A threonine with its backbone open to hydrogen bonding lies among exposed isoleucines on the strands of the target, a bacterial mannose-6-phosphate isomerase-like protein of the cupin superfamily. The binder is a helical miniprotein of 66 residues. All structures and binding changes described here come from computation, not from experiment.

Target sequence: MKKILFPIALLTATLVFANGLRAAGRPSGPMLVTDTIQKAKQTQKTQMKGFKTDIQKDATENKNFRKVLYTAKHLQLVLMSLKPGEEIGSETHAKSDQFFRFEGGSGICIINSTTYIVKDGDVIIVPAGSKHNVINTDAHKDLKLYTIYAIPQHKDGIIRATKKDAEQHEAKFDGKTTE

Starting binder: MSEEEEKEKKEEQFEELTKQVKEVVRENPDKSPEEIRMILFGIIHSFGMLGPDDEEEFERFMRRRR

In the starting model, binder helix 1 crosses target Ile108, Ile110 and Ile135, with salt bridges to Lys131 and Glu87. Helix 2 covers target Ile117 and Thr137, and the following loop pairs with the backbone of target Thr115. All mutations are in the binder, and each mutant is compared with its parent, the best design up to that point.

Mutant 1 combines Thr18Val, Val25Ser and Leu40Gly. In the parent, Thr18 rests on target Ile135, while Val25 and Leu40 meet target Thr137. The calculation strongly disfavors this mutant and finds no reliable placement for it. Serine and glycine probably strip away the nonpolar cover over Thr137, and glycine may also loosen helix 2, but the individual effects cannot be separated.

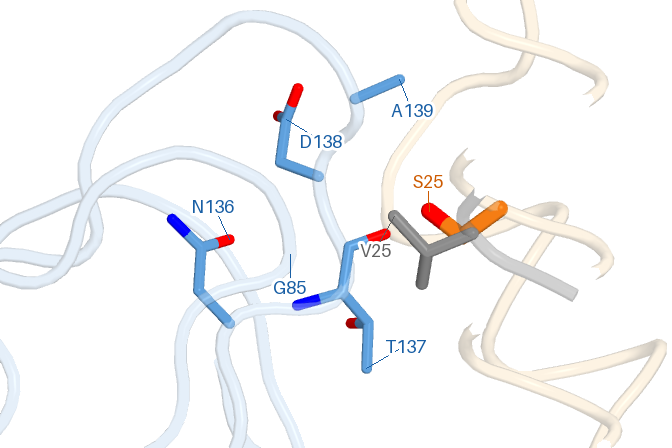
Val25Ser, overlaid on the parent's pose near target Gly85 and Thr137, with the old side chain gray, the new one orange and target residues blue. The close-ups each come from a single predicted structure, whose polar contacts are dashed; only those that persist from model to model count as bonds in the text.

Mutant 2 carries Val21Ala and Gly51Ser. Val21 lies against target Ile108 and Ile135, and loop residue Gly51 forms a backbone hydrogen bond with target Thr115. The result is a predicted gain, and this mutant becomes the parent. Ala21 only grazes the isoleucines, while Ser51 leans on target Tyr116 without the Thr115 bond. Binder Asp54 also loses its hydrogen bond to the target Ile117 backbone. The Tyr116 contact may outweigh these losses, or alanine may let helix 1 settle better.

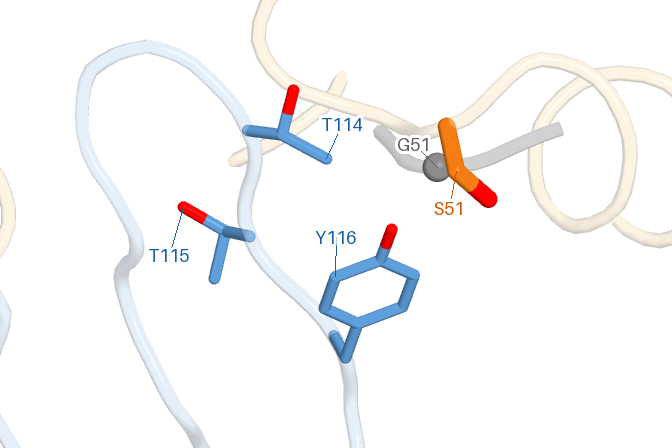
Gly51Ser beside target Thr114, Thr115 and Tyr116.

Mutant 3 introduces Lys10Glu, Phe41Met and Glu57Asp. Lys10 brushes target Ser113, Phe41 sits on target Ile117, and Glu57 in helix 3 has no lasting partner on the target. Predicted binding is essentially unchanged, so the parent stays. Met41 still covers Ile117, Glu10 and Asp57 remain peripheral, and binder Phe14 picks up target Ser90. A flexible nonpolar chain apparently serves Ile117 about as well as an aromatic ring.

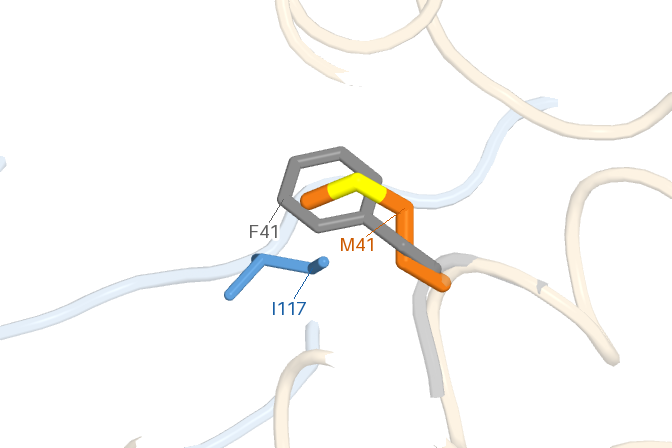
Phe41Met next to target Ile117.

In mutant 4, Lys10Glu accompanies Glu11Asp and Pro29Ser. Lys10 and Glu11 make only glancing contact with target Ser113 and Lys131, respectively, and the Pro29 backbone hydrogen-bonds to target His140. The calculation neither favors nor disfavors the set. Glu10 loses touch with the target, and Asp11 forms a salt bridge with Lys131, to no net benefit here. Ser29 keeps the His140 bond, as expected for an interaction made by the main chain.

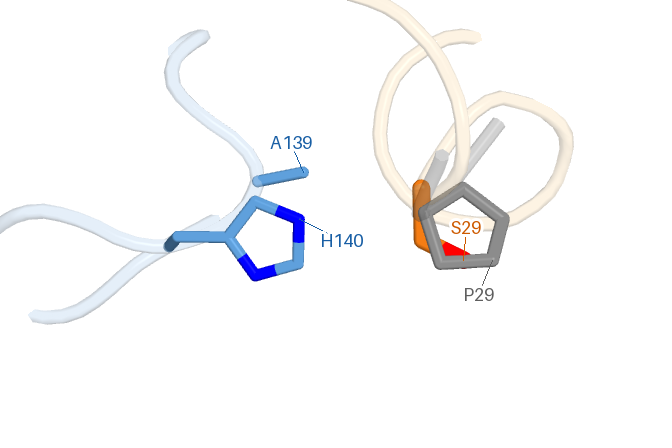
Pro29Ser near target Ala139 and His140.

Mutant 5 brings together Glu11Asp, Pro33Ala and Phe41Met. Glu11 skims target Lys131, Pro33 in helix 2 skims target Ser106 and Asp138, and Phe41 covers target Ile117. This combination is favored by the calculation, and all three mutations pass into the new parent. Asp11 pairs with Lys131, while Ala33 and Met41 keep their predecessors' contacts. Elsewhere, the binder Lys31 backbone bonds to target His140, and Ser51 recovers the backbone bond with target Thr115. Replacing proline may let the chain adjust, but Pro33Ala is not tested alone. Since the other two mutations appeared in neutral mutants, the benefit could also depend on the combination.

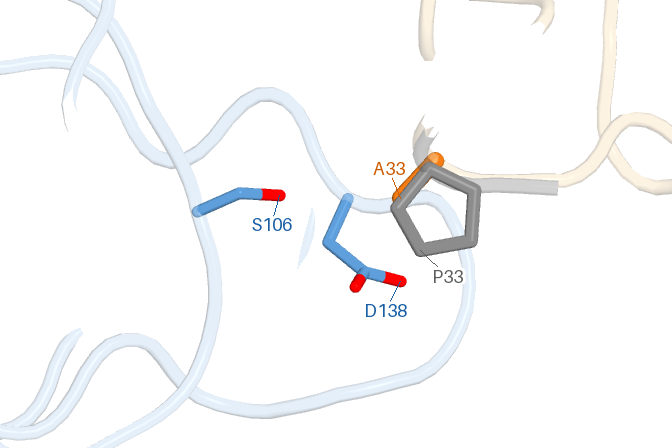
Pro33Ala beside target Ser106 and Asp138.

Mutant 6 alters the beginning of helix 1 with Glu4Lys, Lys9Thr and Lys10Glu. Of the original residues, only Lys10 reaches the target, lightly, at Ser113. No appreciable gain or loss is predicted. Glu10 makes the same faint contact and the other two stay clear, which probably explains why changes of charge matter so little here.

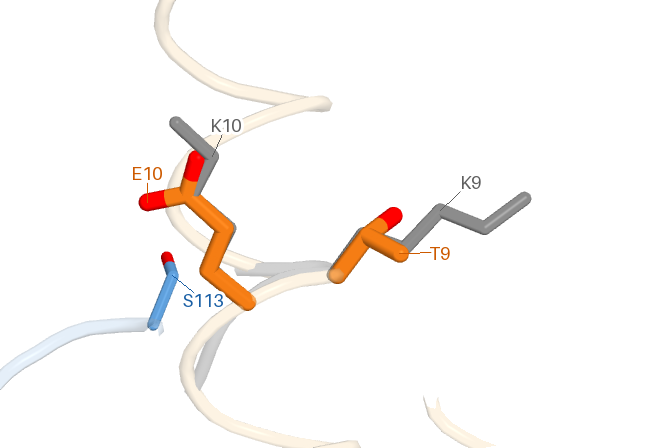
Lys10Glu and Lys9Thr, with target Ser113.

Mutant 7 pairs Ser51Arg with Asp54Trp. Ser51 bonds to the target Thr115 backbone and contacts Tyr116, while Asp54 lies loosely along target Thr115 to Ile117. A large predicted loss follows. Arg51 rests against target Thr114 and Tyr116 but lacks the backbone bond, and Trp54 meets Ile117. The two bulky side chains may push the loop away from the strand. The missing bond is unlikely to be the whole reason, since mutant 2 also lacked it.

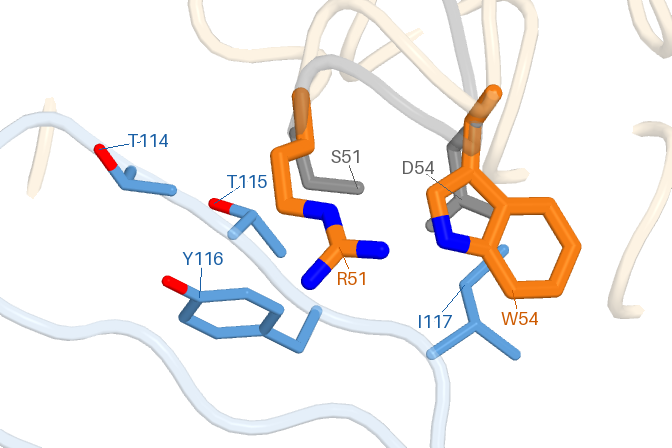
Ser51Arg and Asp54Trp along target Thr114 to Ile117.

Mutant 8 contains Thr18Tyr, Ile36Gln and Gly48Thr. Thr18 contacts target Ile135, Ile36 contacts target Thr137, and Gly48 just reaches target Ser113. The predicted loss is severe, and no dependable model of the complex emerges. Tyrosine may be too large for the space over Ile135, glutamine puts a polar group at a nonpolar contact, and threonine restricts a flexible loop position. Any of these could be responsible.

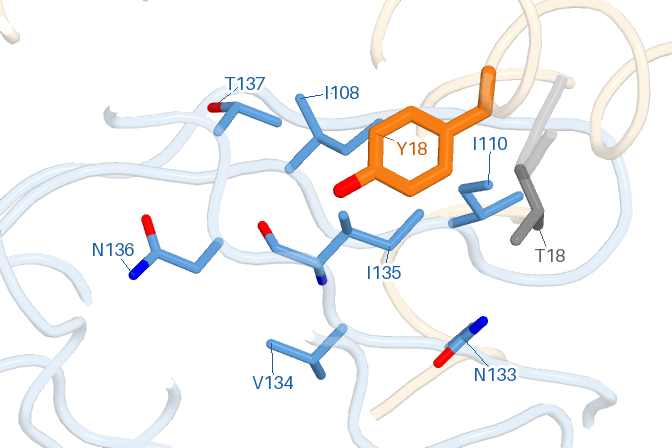
Thr18Tyr, overlaid on the parent's pose near target Ile108, Ile110 and Ile135.

Mutant 9 has just Lys10Glu and Pro29Ser, at the light contact with target Ser113 and the backbone bond to target His140. It comes out level with the parent in the calculation. Both interactions persist, although binder Lys31 loses its own bond to His140, suggesting that this additional bond is dispensable.

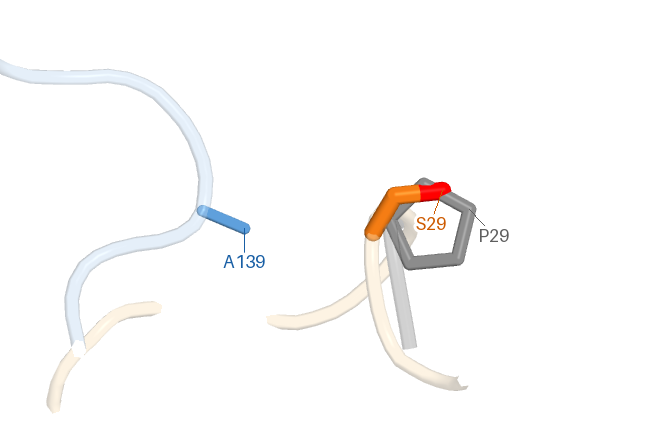
Pro29Ser beside target Ala139.

Mutant 10 combines Glu15Arg, Arg37Val and Leu50Ile. Glu15 forms a salt bridge with target Lys131, Arg37 lies across target Ile117, and Leu50 grazes target Thr115. The calculation disfavors this mutant. Val37 and Ile50 retain their partners, but Arg15 places a positive charge beside Lys131. Binder Lys22 also stops resting against target Glu87, and the Lys31 bond to target His140 disappears. Turning attraction into repulsion is the likeliest cause, though it is not isolated.

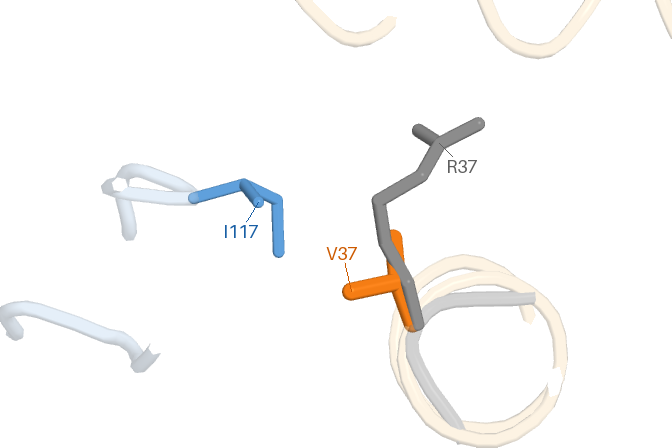
Arg37Val next to target Ile117.

Mutant 11 introduces Glu15Asp, Lys22Glu and Ile44Thr. Glu15 and Lys22 form salt bridges with target Lys131 and Glu87, respectively, and Ile44 spans target Thr115 and Ile117. Predicted binding falls sharply, leaving the binder's position uncertain. Glu22 would face a like charge, the shorter Asp15 might not reach Lys131, and Thr44 would offer less nonpolar surface. Their shares in the loss are unknown.

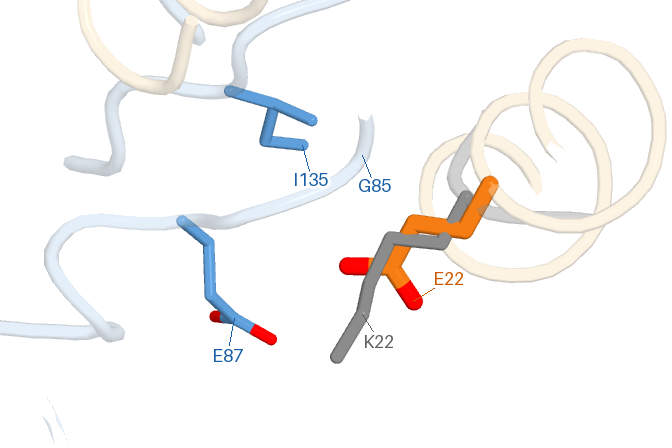
Lys22Glu, overlaid on the parent's pose near target Gly85, Glu87 and Ile135.

Mutant 12 carries Glu59Lys and Met62Gln, at helix 3 positions that do not engage the target. The calculation registers no real difference. Neither replacement finds a partner, consistent with this part of the helix lying outside the interface.

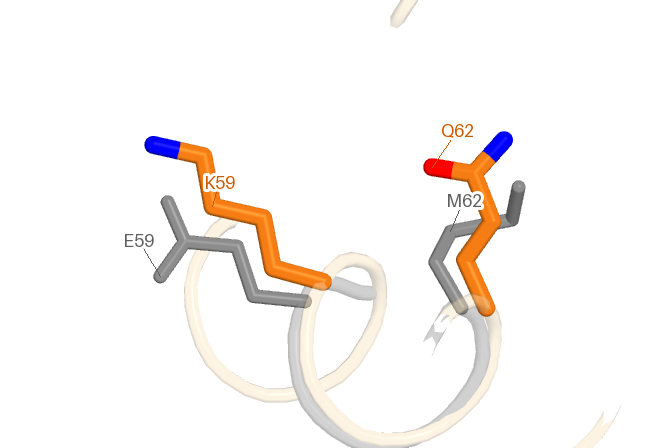
Glu59Lys and Met62Gln, with no target residue close enough to be drawn.

Mutant 13 joins Pro29Ser to Arg60Glu and Met62Gln. Pro29 bonds through its backbone to target His140, whereas Arg60 and Met62 make no persistent target contact. The predicted effect is negligible. Ser29 preserves the bond, Glu60 and Gln62 stay unengaged, and binder Lys31 again lets go of His140 at no evident cost.

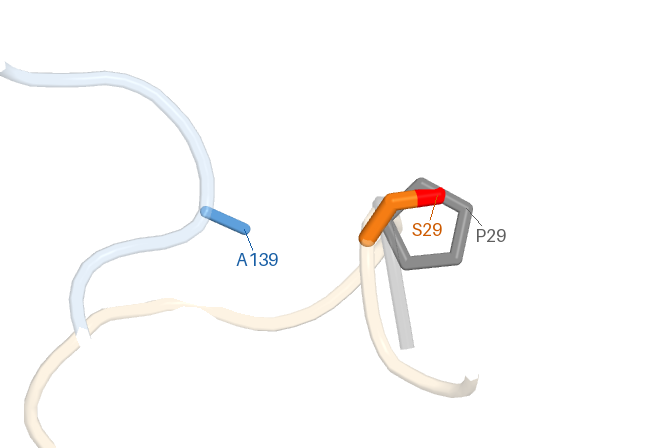
Pro29Ser near target Ala139.

Mutant 14 makes Glu6Lys, Lys10Glu and Gln13Leu in helix 1, where only Lys10 of the three brushes the target, at Ser113. Mutant and parent are about equal in the calculation. None of the new side chains holds a target contact, so the added hydrophobicity of Leu13 presumably goes unused.

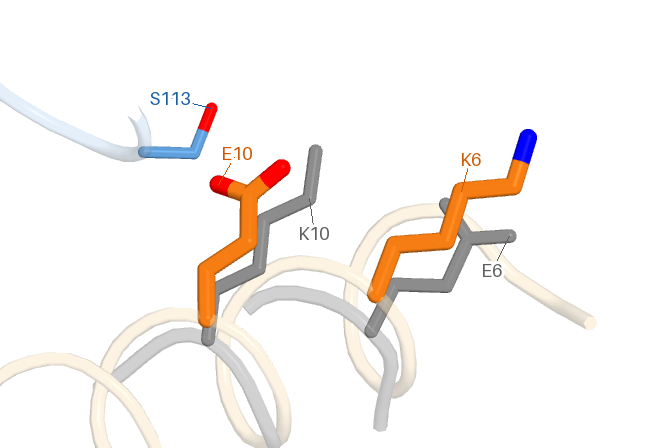
Lys10Glu and Glu6Lys, with target Ser113.

Mutant 15 changes the loop with Met49Leu and Leu50His. Met49 rests on target Ser113 and forms a backbone hydrogen bond with target Thr115, which Leu50 touches lightly. The pair is heavily disfavored by the calculation. Leu49 and His50 keep those same interactions, so the contacts do not explain the loss. A branched side chain at 49 or a polar one at 50 might disturb the loop's own packing.

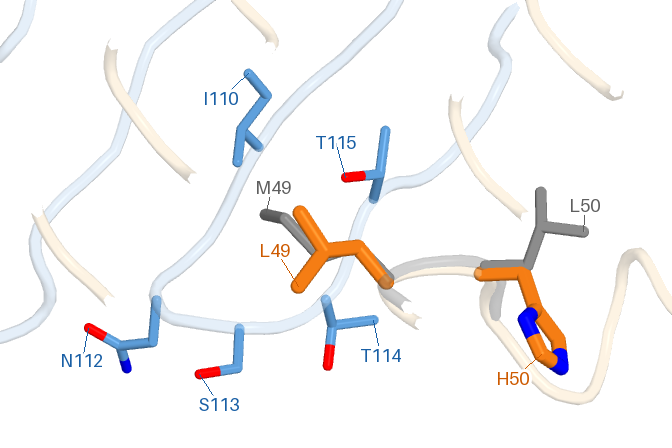
Met49Leu and Leu50His beside target Ile110 and Asn112 to Thr115.

The best design overall is mutant 5, which carries Glu11Asp, Val21Ala, Pro33Ala, Phe41Met and Gly51Ser. It is favored over the starting binder, and its interface is predicted with confidence.

Final binder: MSEEEEKEKKDEQFEELTKQAKEVVRENPDKSAEEIRMILMGIIHSFGMLSPDDEEEFERFMRRRR

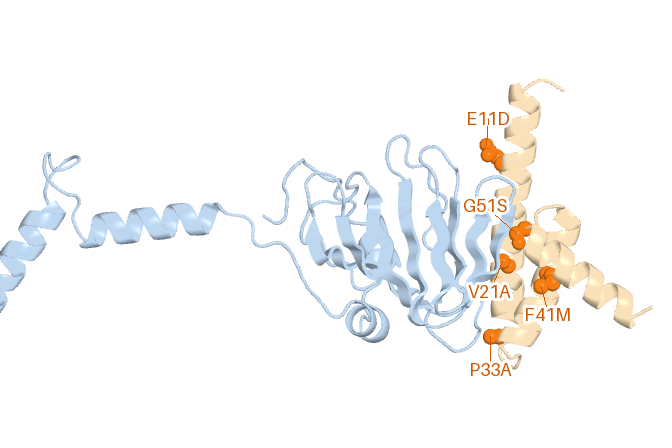
The final complex, with the target pale blue, the binder pale orange and side chains that differ from the start as orange spheres.

Against this target, the predictions favor closely fitted nonpolar cover flanked by complementary charges. Binder Phe14 and Leu17 cover target Ile110, and the compact Thr18 meets Ile135, with alanine sufficient at binder position 21. Binder Val25, Ile36 and Leu40 surround target Thr137, while Ile44 and methionine or phenylalanine at 41 cover target Ile117. Acidic residues at binder positions 11 and 15 suit target Lys131, and lysine at 22 suits target Glu87. The favored loop keeps Met49, Leu50 and a small Ser51, pairing its backbone with target Thr115 and reaching Tyr116.

The calculation disfavors mutants that place like charges beside target Lys131 or Glu87, weaken the nonpolar cover on Thr137, or put bulky residues at binder positions 18, 51 and 54, though each warning rests on combined mutations. Binder position 29 accepts proline or serine, and the tested positions off the interface in helices 1 and 3 tolerate substitution with little predicted effect.